# Designing a minibinder against a Bacteroidales endonuclease domain

The target is an endonuclease domain-containing protein from Bacteroidales, possibly a single domain of it.

Target sequence: MIDEIKWAACDRYSLLKGFARQNRKNPTDAEIILWQHIRGKNLKTKFFRQYIIADYIVDFVSLESNLIIEVDGAYHSEYEQLLYDKDRTRRLESLGFKVIRFTNNEVFFQTEHVLEIIKKELYEKK

Starting minibinder: MSELERRVRILVRFRQRNGGIDVKPGQDKAIVSYVERLQEAVARGEASAEEREQLRQANEVLDEYERRAREEQ

Here is the predicted structure of the unmutated complex.
Amino acid sequence: MIDEIKWAACDRYSLLKGFARQNRKNPTDAEIILWQHIRGKNLKTKFFRQYIIADYIVDFVSLESNLIIEVDGAYHSEYEQLLYDKDRTRRLESLGFKVIRFTNNEVFFQTEHVLEIIKKELYEKK
Amino acid sequence: MSELERRVRILVRFRQRNGGIDVKPGQDKAIVSYVERLQEAVARGEASAEEREQLRQANEVLDEYERRAREEQ
Repeated sequence: MIDEIKWAACDRYSLLKGFARQNRKNPTDAEIILWQHIRGKNLKTKFFRQYIIADYIVDFVSLESNLIIEVDGAYHSEYEQLLYDKDRTRRLESLGFKVIRFTNNEVFFQTEHVLEIIKKELYEKK
Repeated sequence: MSELERRVRILVRFRQRNGGIDVKPGQDKAIVSYVERLQEAVARGEASAEEREQLRQANEVLDEYERRAREEQ
């Protein structure tokens, strides 16, 4: 078993660190809105944004709750993106994380509903 | 569109189709700006060891995905 999968980056970790830093400096509008609600232990757990897990950079993660939150754009309508997102989710779940996904529109127009789902995952998860 | 922008768009498209290094649509301009800053720091002789490695890996990834895109055609 490769113990490094959970915490360690693969052969491109240095580059992933750079990309993650840039993504934190240049968030999407939806990421800005969601971050304003979940940052600073607003939901009683610390979230990190643009965090490296294995060879992925996830939008948001609570390491205490093993919860990953992804905010995805309109590309969800493309079949190739659906397959990639399914494989990405399966890989992250194999490392012990729960992955929940929201569209940009859900974050923009249904922010309270998004937060209710997140709180349910944080407070009711076993 | 600059040459770097074109290559980064190949990376984004290929990630969407086949997996690979994780750069999402909408993050391509941030990645371009980052790589441009690495190139500038190396050109000025001011890049750290980490920055030089980051640029090397960026070029390797961009070259690899451009090659893969050509092979699919």

All structures and binding effects here are computed predictions, not experimental results.

## The binder's loop and helix 2

The first trial makes the replacement I21Y in the binder's loop, where isoleucine rests against the target's L15, L16 and F19. Predicted affinity decreases relative to the parent, the best design so far. The variant cannot be placed reliably, but a bulky ring with a polar tip may suit this greasy patch poorly.

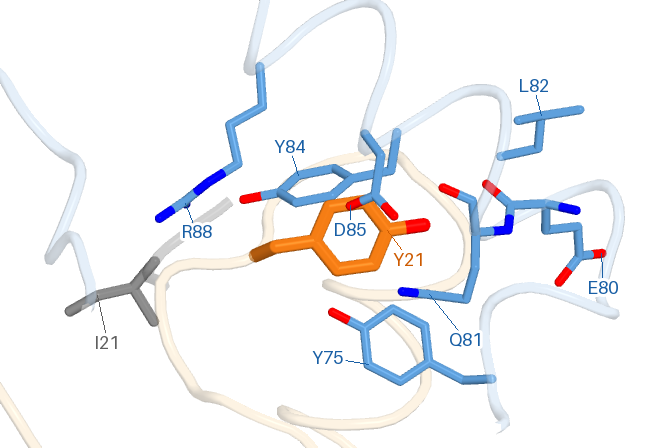
I21Y overlaid on the parent's pose, with the old side chain gray, the new one orange and target residues, including Q81, Y84 and R88, blue. Each close-up shows one of several predicted models, with close polar atoms joined by dashes; a bond that most other predictions lack is treated as absent in the text.

Next door, G20A adds a methyl group to a glycine with no consistent target contact. Predicted affinity is essentially unchanged, so the parent stays. The pose shifts, the alanine grazes the target's D55, Y56 and Y84, and binder D22 settles against Y84, all without evident benefit.

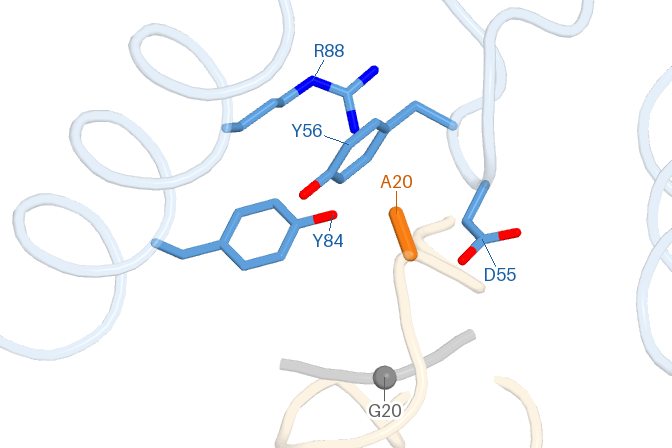
G20A near target D55, Y56 and Y84, with the old binder overlaid on the new pose.

On the binder's helix 2, Y34 lies against the target's G18 and F19. Y34K is predicted to impair binding, and no dependable pose emerges. Glycine leaves an open spot on a helix that a flat ring can cover, and a flexible, charged lysine is probably a poor substitute.

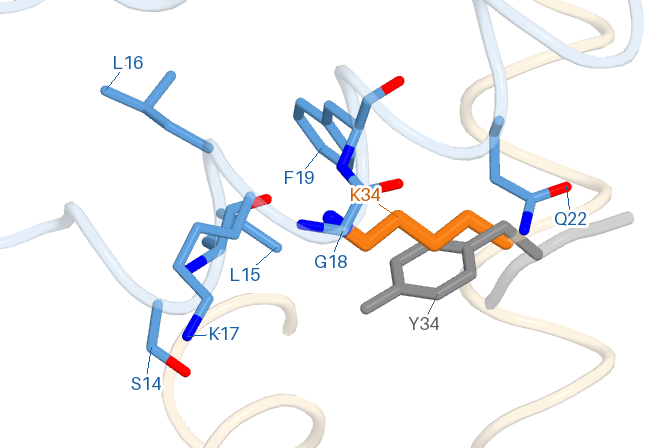
Y34K overlaid on the parent's pose, beside target L15, G18 and F19.

## Around the target's K17 and F19

E50R reverses the charge of a glutamate on binder helix 3 that forms a salt bridge with the target's K17. Predicted affinity decreases. The variant's position is uncertain, but arginine cannot keep that bridge and may repel the lysine.

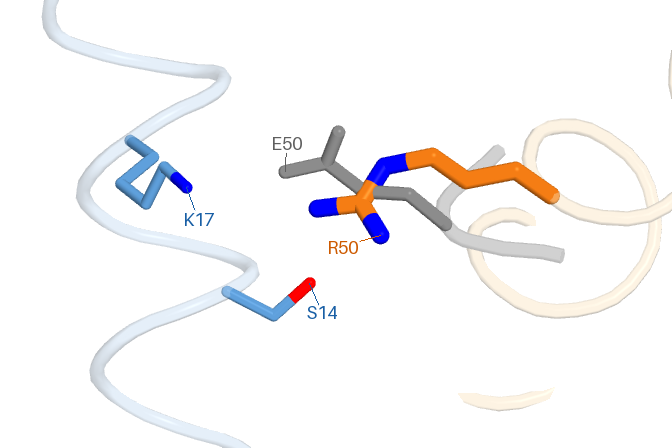
E50R beside target S14 and K17.

Back in the binder's loop, V23 only brushes the target's F19. The replacement V23W is predicted to impair binding, leaving no convincing pose. Tryptophan may simply be too large for the space beside F19.

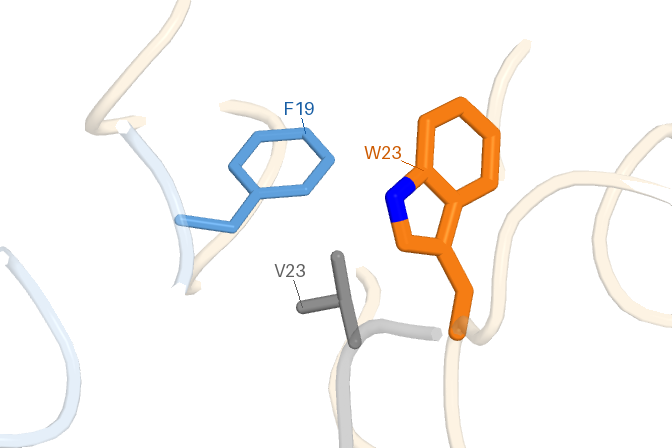
V23W next to target F19.

The same target phenylalanine meets I31 of binder helix 2. With I31M, predicted affinity holds about level, and the parent is kept. Methionine preserves the hydrophobic character, which may explain the tolerance, though the pose is too uncertain to show whether the contact survives.

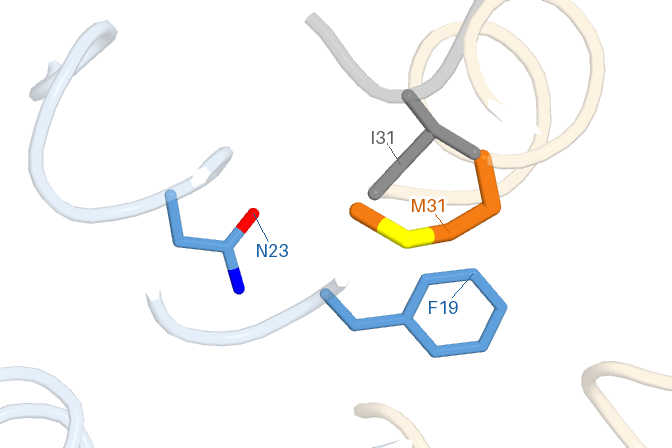
I31M near target F19 and N23.

E50Y puts an aromatic ring in place of the binder's salt-bridge partner for target K17. Predicted affinity decreases, and the model does not settle on a placement. Tyrosine brings no positive charge, so losing the acid may be harmful enough in itself.

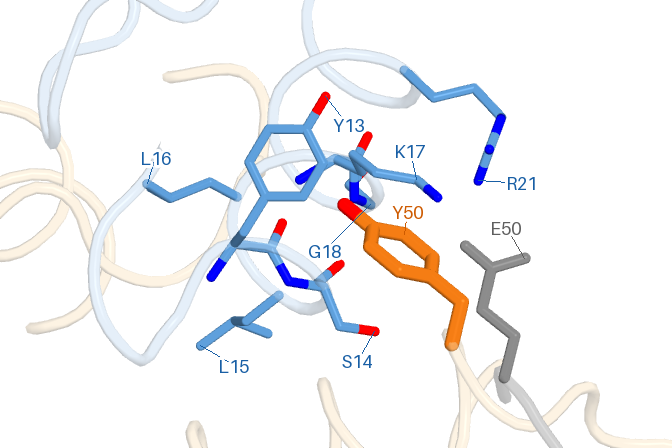
E50Y overlaid on the parent's pose, near target S14, K17 and R21.

Y34W enlarges the binder ring that covers the target's G18 and F19. This replacement is predicted to improve binding, and the variant becomes the parent. Tryptophan keeps both contacts and also reaches the target's L15 and Q22. The pose shifts too: binder L11 meets F19, binder I31 meets Q22, and binder Q27 hydrogen-bonds to the backbone of target N26. The broader ring probably covers this face of the target helix more completely.

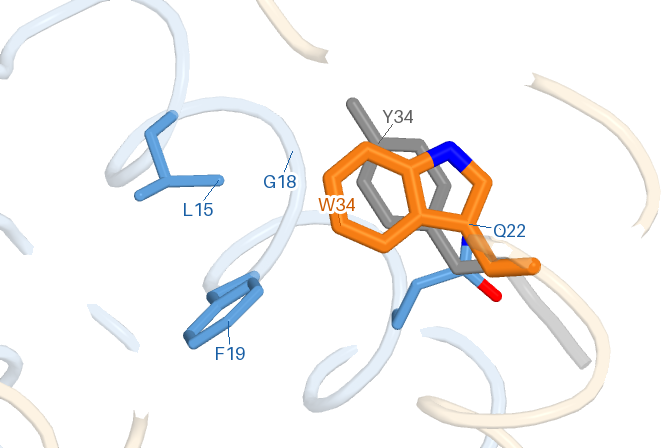
Y34W against target L15, G18, F19 and Q22.

## Binder helices 1 and 2

R15, on binder helix 1, touches the target's Y84 in the starting design but has no persistent contact in the current parent. With R15A, predicted affinity decreases sharply and no reliable pose remains. The parent's contacts do not explain so large a loss.

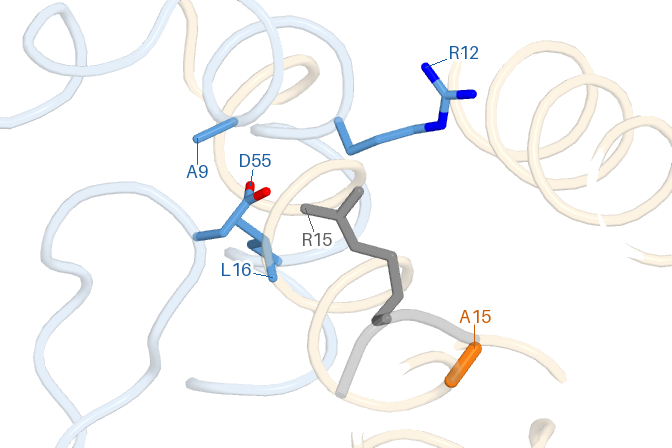
R15A overlaid on the parent's pose, with target R12, L16 and D55.

W34H shrinks the binder ring spanning target L15, G18, F19 and Q22. It is predicted to impair binding severely, and the complex is poorly defined. Histidine is aromatic but small and polar. Together with the lysine and tyrosine results, this suggests that the site rewards a broad hydrophobic surface.

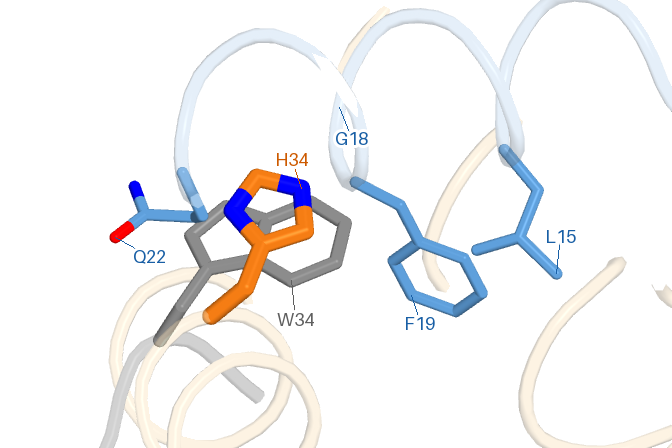
W34H beside target L15, G18, F19 and Q22.

## Along binder helix 3

E50N swaps the glutamate paired with target K17 for a shorter, neutral amide. Predicted affinity decreases. The asparagine merely skims the target's S14, and the salt bridge is gone. Elsewhere, binder I21 gains contact with target R12, and binder D22 with Y56 and the I57 backbone, while binder L11, K24 and Q27 lose contacts. Arginine, tyrosine and asparagine all lack the negative charge, the simplest explanation for their shared outcome.

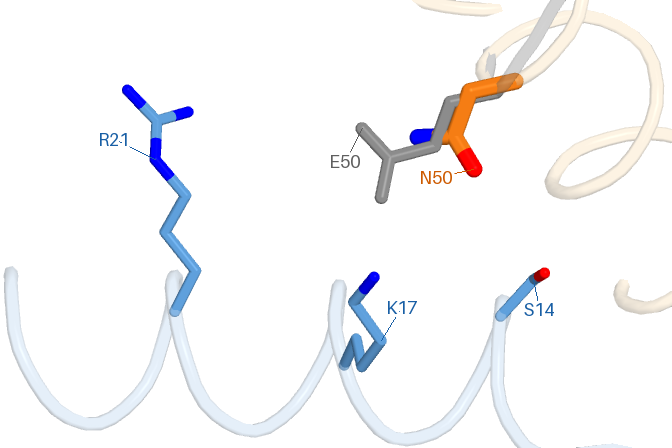
E50N near target S14, K17 and R21.

The binder's Q57 hydrogen-bonds to the backbone of target D11, S14 and L15, and nestles against R12, S14 and L15. The replacement Q57R brings a large decrease in predicted affinity, with no trustworthy pose. A glutamine amide both donates and accepts hydrogen bonds, whereas the longer arginine side chain only donates and probably cannot match this stretch of backbone.

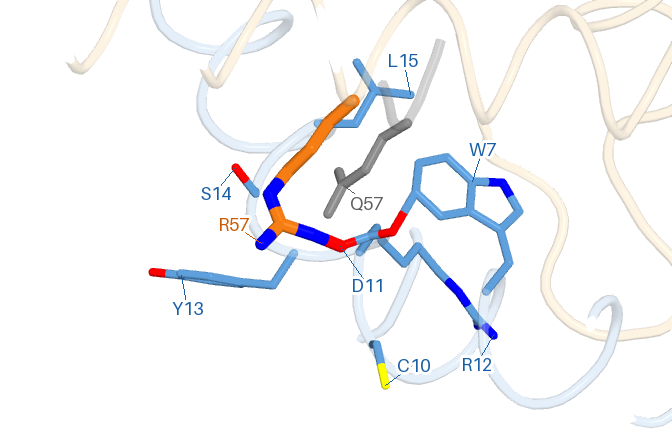
Q57R among target D11, R12, S14 and L15.

Q57I offers a hydrophobic side chain in place of that same backbone-bonding glutamine. It is predicted to impair binding heavily, and the placement is again unresolved. Isoleucine has no side-chain hydrogen bonds to give, so both results point to a need for the amide's particular reach and bonding pattern.

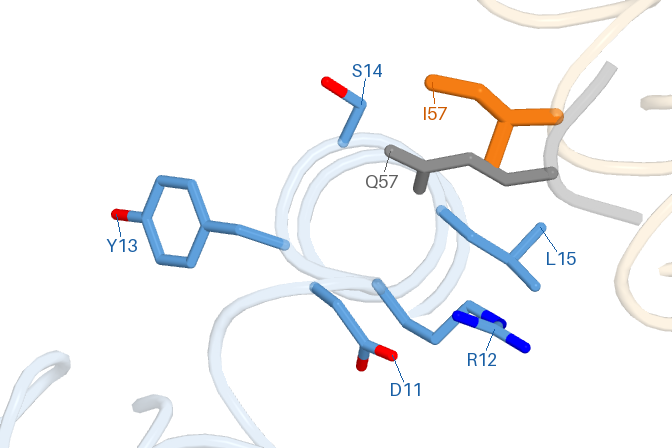
Q57I overlaid on the parent's pose, near target D11, R12, S14 and L15.

Further along the helix, L62F changes a binder leucine that makes no lasting target contact. Predicted affinity increases, and the replacement is carried forward. The phenylalanine also stays clear of the target, but other contacts rearrange. Binder D22 bonds to the backbone of target I57, binder V23 meets F19, and binder Q27 trades the N26 backbone for N23. Meanwhile, binder L11 loses its close fit with F19, and Q57 its bond to D11. The effect is presumably indirect, perhaps through the binder's own packing.

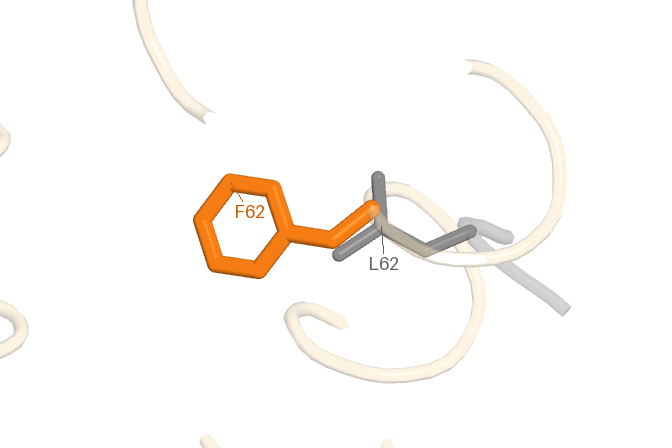
L62F, with no target residue close enough to be drawn.

A49E adds an acid to helix 3 at another position without a regular target partner. It is predicted to improve binding and joins the parent. The glutamate finds no partner either. Binder Q27 returns from target N23 to the N26 backbone, binder Q57 regains the D11 backbone, and binder R37 loses its hydrogen bond to Q22. Extra negative charge might complement the target's nearby basic residues, but no direct contact accounts for the gain.

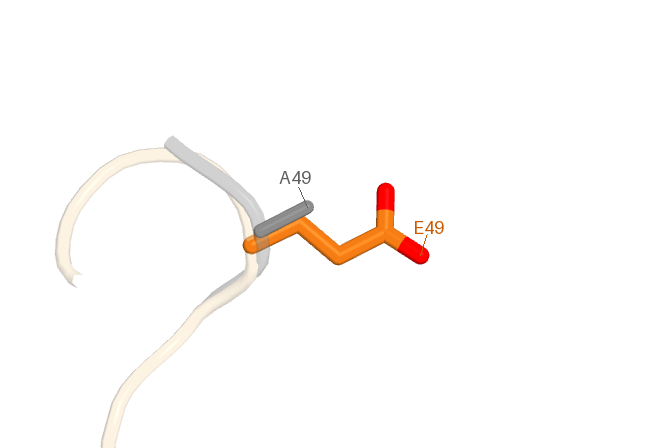
A49E, with no target residue near enough to appear.

Toward the helix's far end, binder Y65 makes only glancing contact with target R12. With Y65R, predicted affinity decreases steeply and the pose becomes uncertain. Setting a positive charge near R12 may be unfavorable, and the ring may matter more than its light contact suggests.

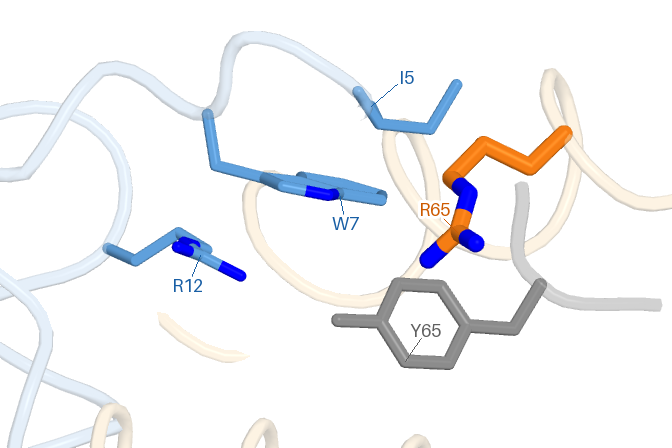
Y65R overlaid on the parent's pose, with target I5, W7 and R12.

## The loop and its flanking helices

In the binder's loop, K24 forms salt bridges with the target's E31 and D59. K24Q is predicted to impair binding greatly, and the variant cannot be positioned with confidence. Glutamine is polar but neutral, so the likely cause is the missing positive charge beside these acids.

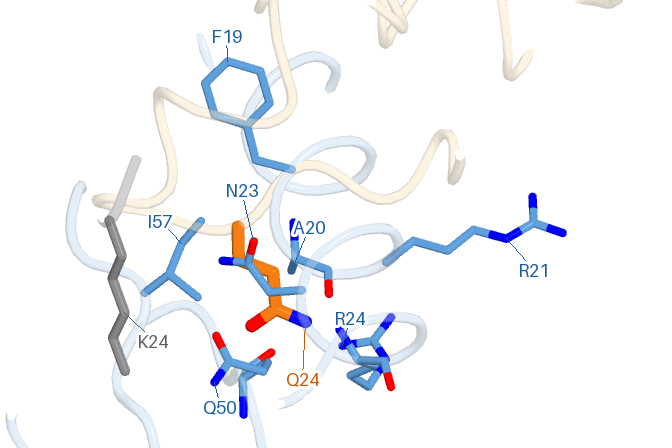
K24Q overlaid on the parent's pose, near target F19, N23, Q50 and I57.

On binder helix 1, L11M replaces a leucine that only just reaches target F19. Predicted affinity increases, making this variant the new parent. Methionine now sits against the ring, probably because its longer, unbranched chain can close the gap while remaining hydrophobic.

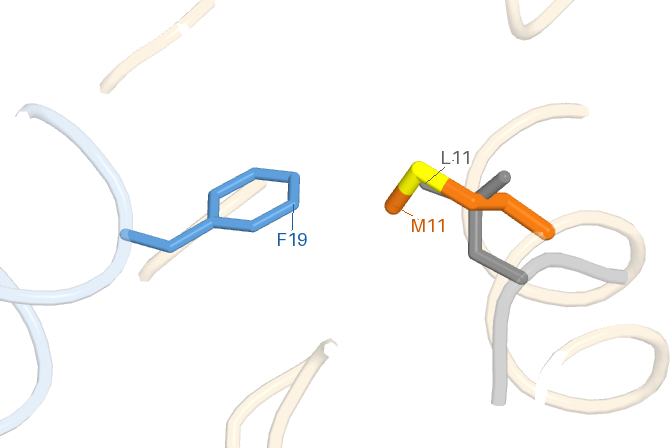
L11M against target F19.

E60F exchanges an acid on binder helix 3, one without a stable target contact, for an aromatic ring. Predicted affinity decreases markedly. The phenylalanine makes scant contact with target R12, and binder Y65 loses the contact it has with target W7 in this parent. That disturbance, or the loss of negative charge near R12, may be responsible.

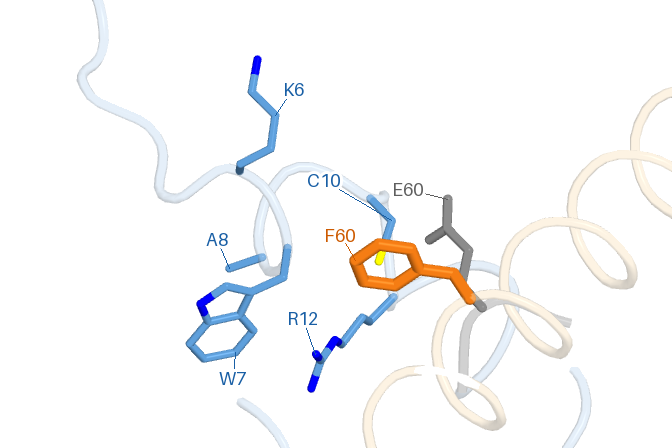
E60F near target K6, W7 and R12.

## What this target wants from a binder

The best design carries Y34W, L62F, A49E and L11M. Its predicted affinity is far higher than that of the starting design, and its interface is modelled with confidence.

Final minibinder: MSELERRVRIMVRFRQRNGGIDVKPGQDKAIVSWVERLQEAVARGEASEEEREQLRQANEVFDEYERRAREEQ

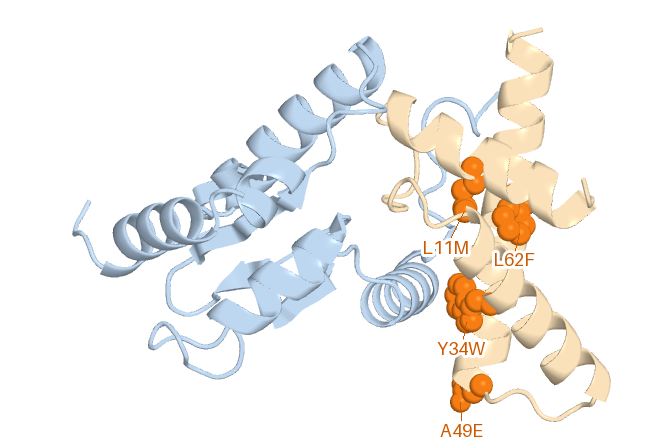
The whole final complex, with the target pale blue, the binder pale orange and the side chains that differ from the start as orange spheres.

The predictions favor hydrophobic cover for the target helix bearing L15, G18 and F19. A broad tryptophan suits binder position 34, while M11, I21, V23 and I31 gather around F19. Methionine helps at 11 and appears tolerated at 31, but large rings at 21 or 23 are disfavored, as are lysine and histidine at 34.

Around this patch, the predictions favor matched polar groups: glutamine at binder position 57 for the target backbone at D11, S14 and L15, an acid at 50 for K17, and a positive charge at 24 for the E31 and D59 region. Binder D22 links to target Y56, I57, Y84 and R88, although no trial tests it.

Residues with little visible contact also matter in the model. It prefers keeping binder R15, which meets target Q81 and Y84 in the final complex, along with Y65, which lies against W7, and E60. Binder F62 and E49 are favored without touching the target. The replacements to avoid most consistently are those that strip away a paired charge or the amide that bonds to the target's backbone.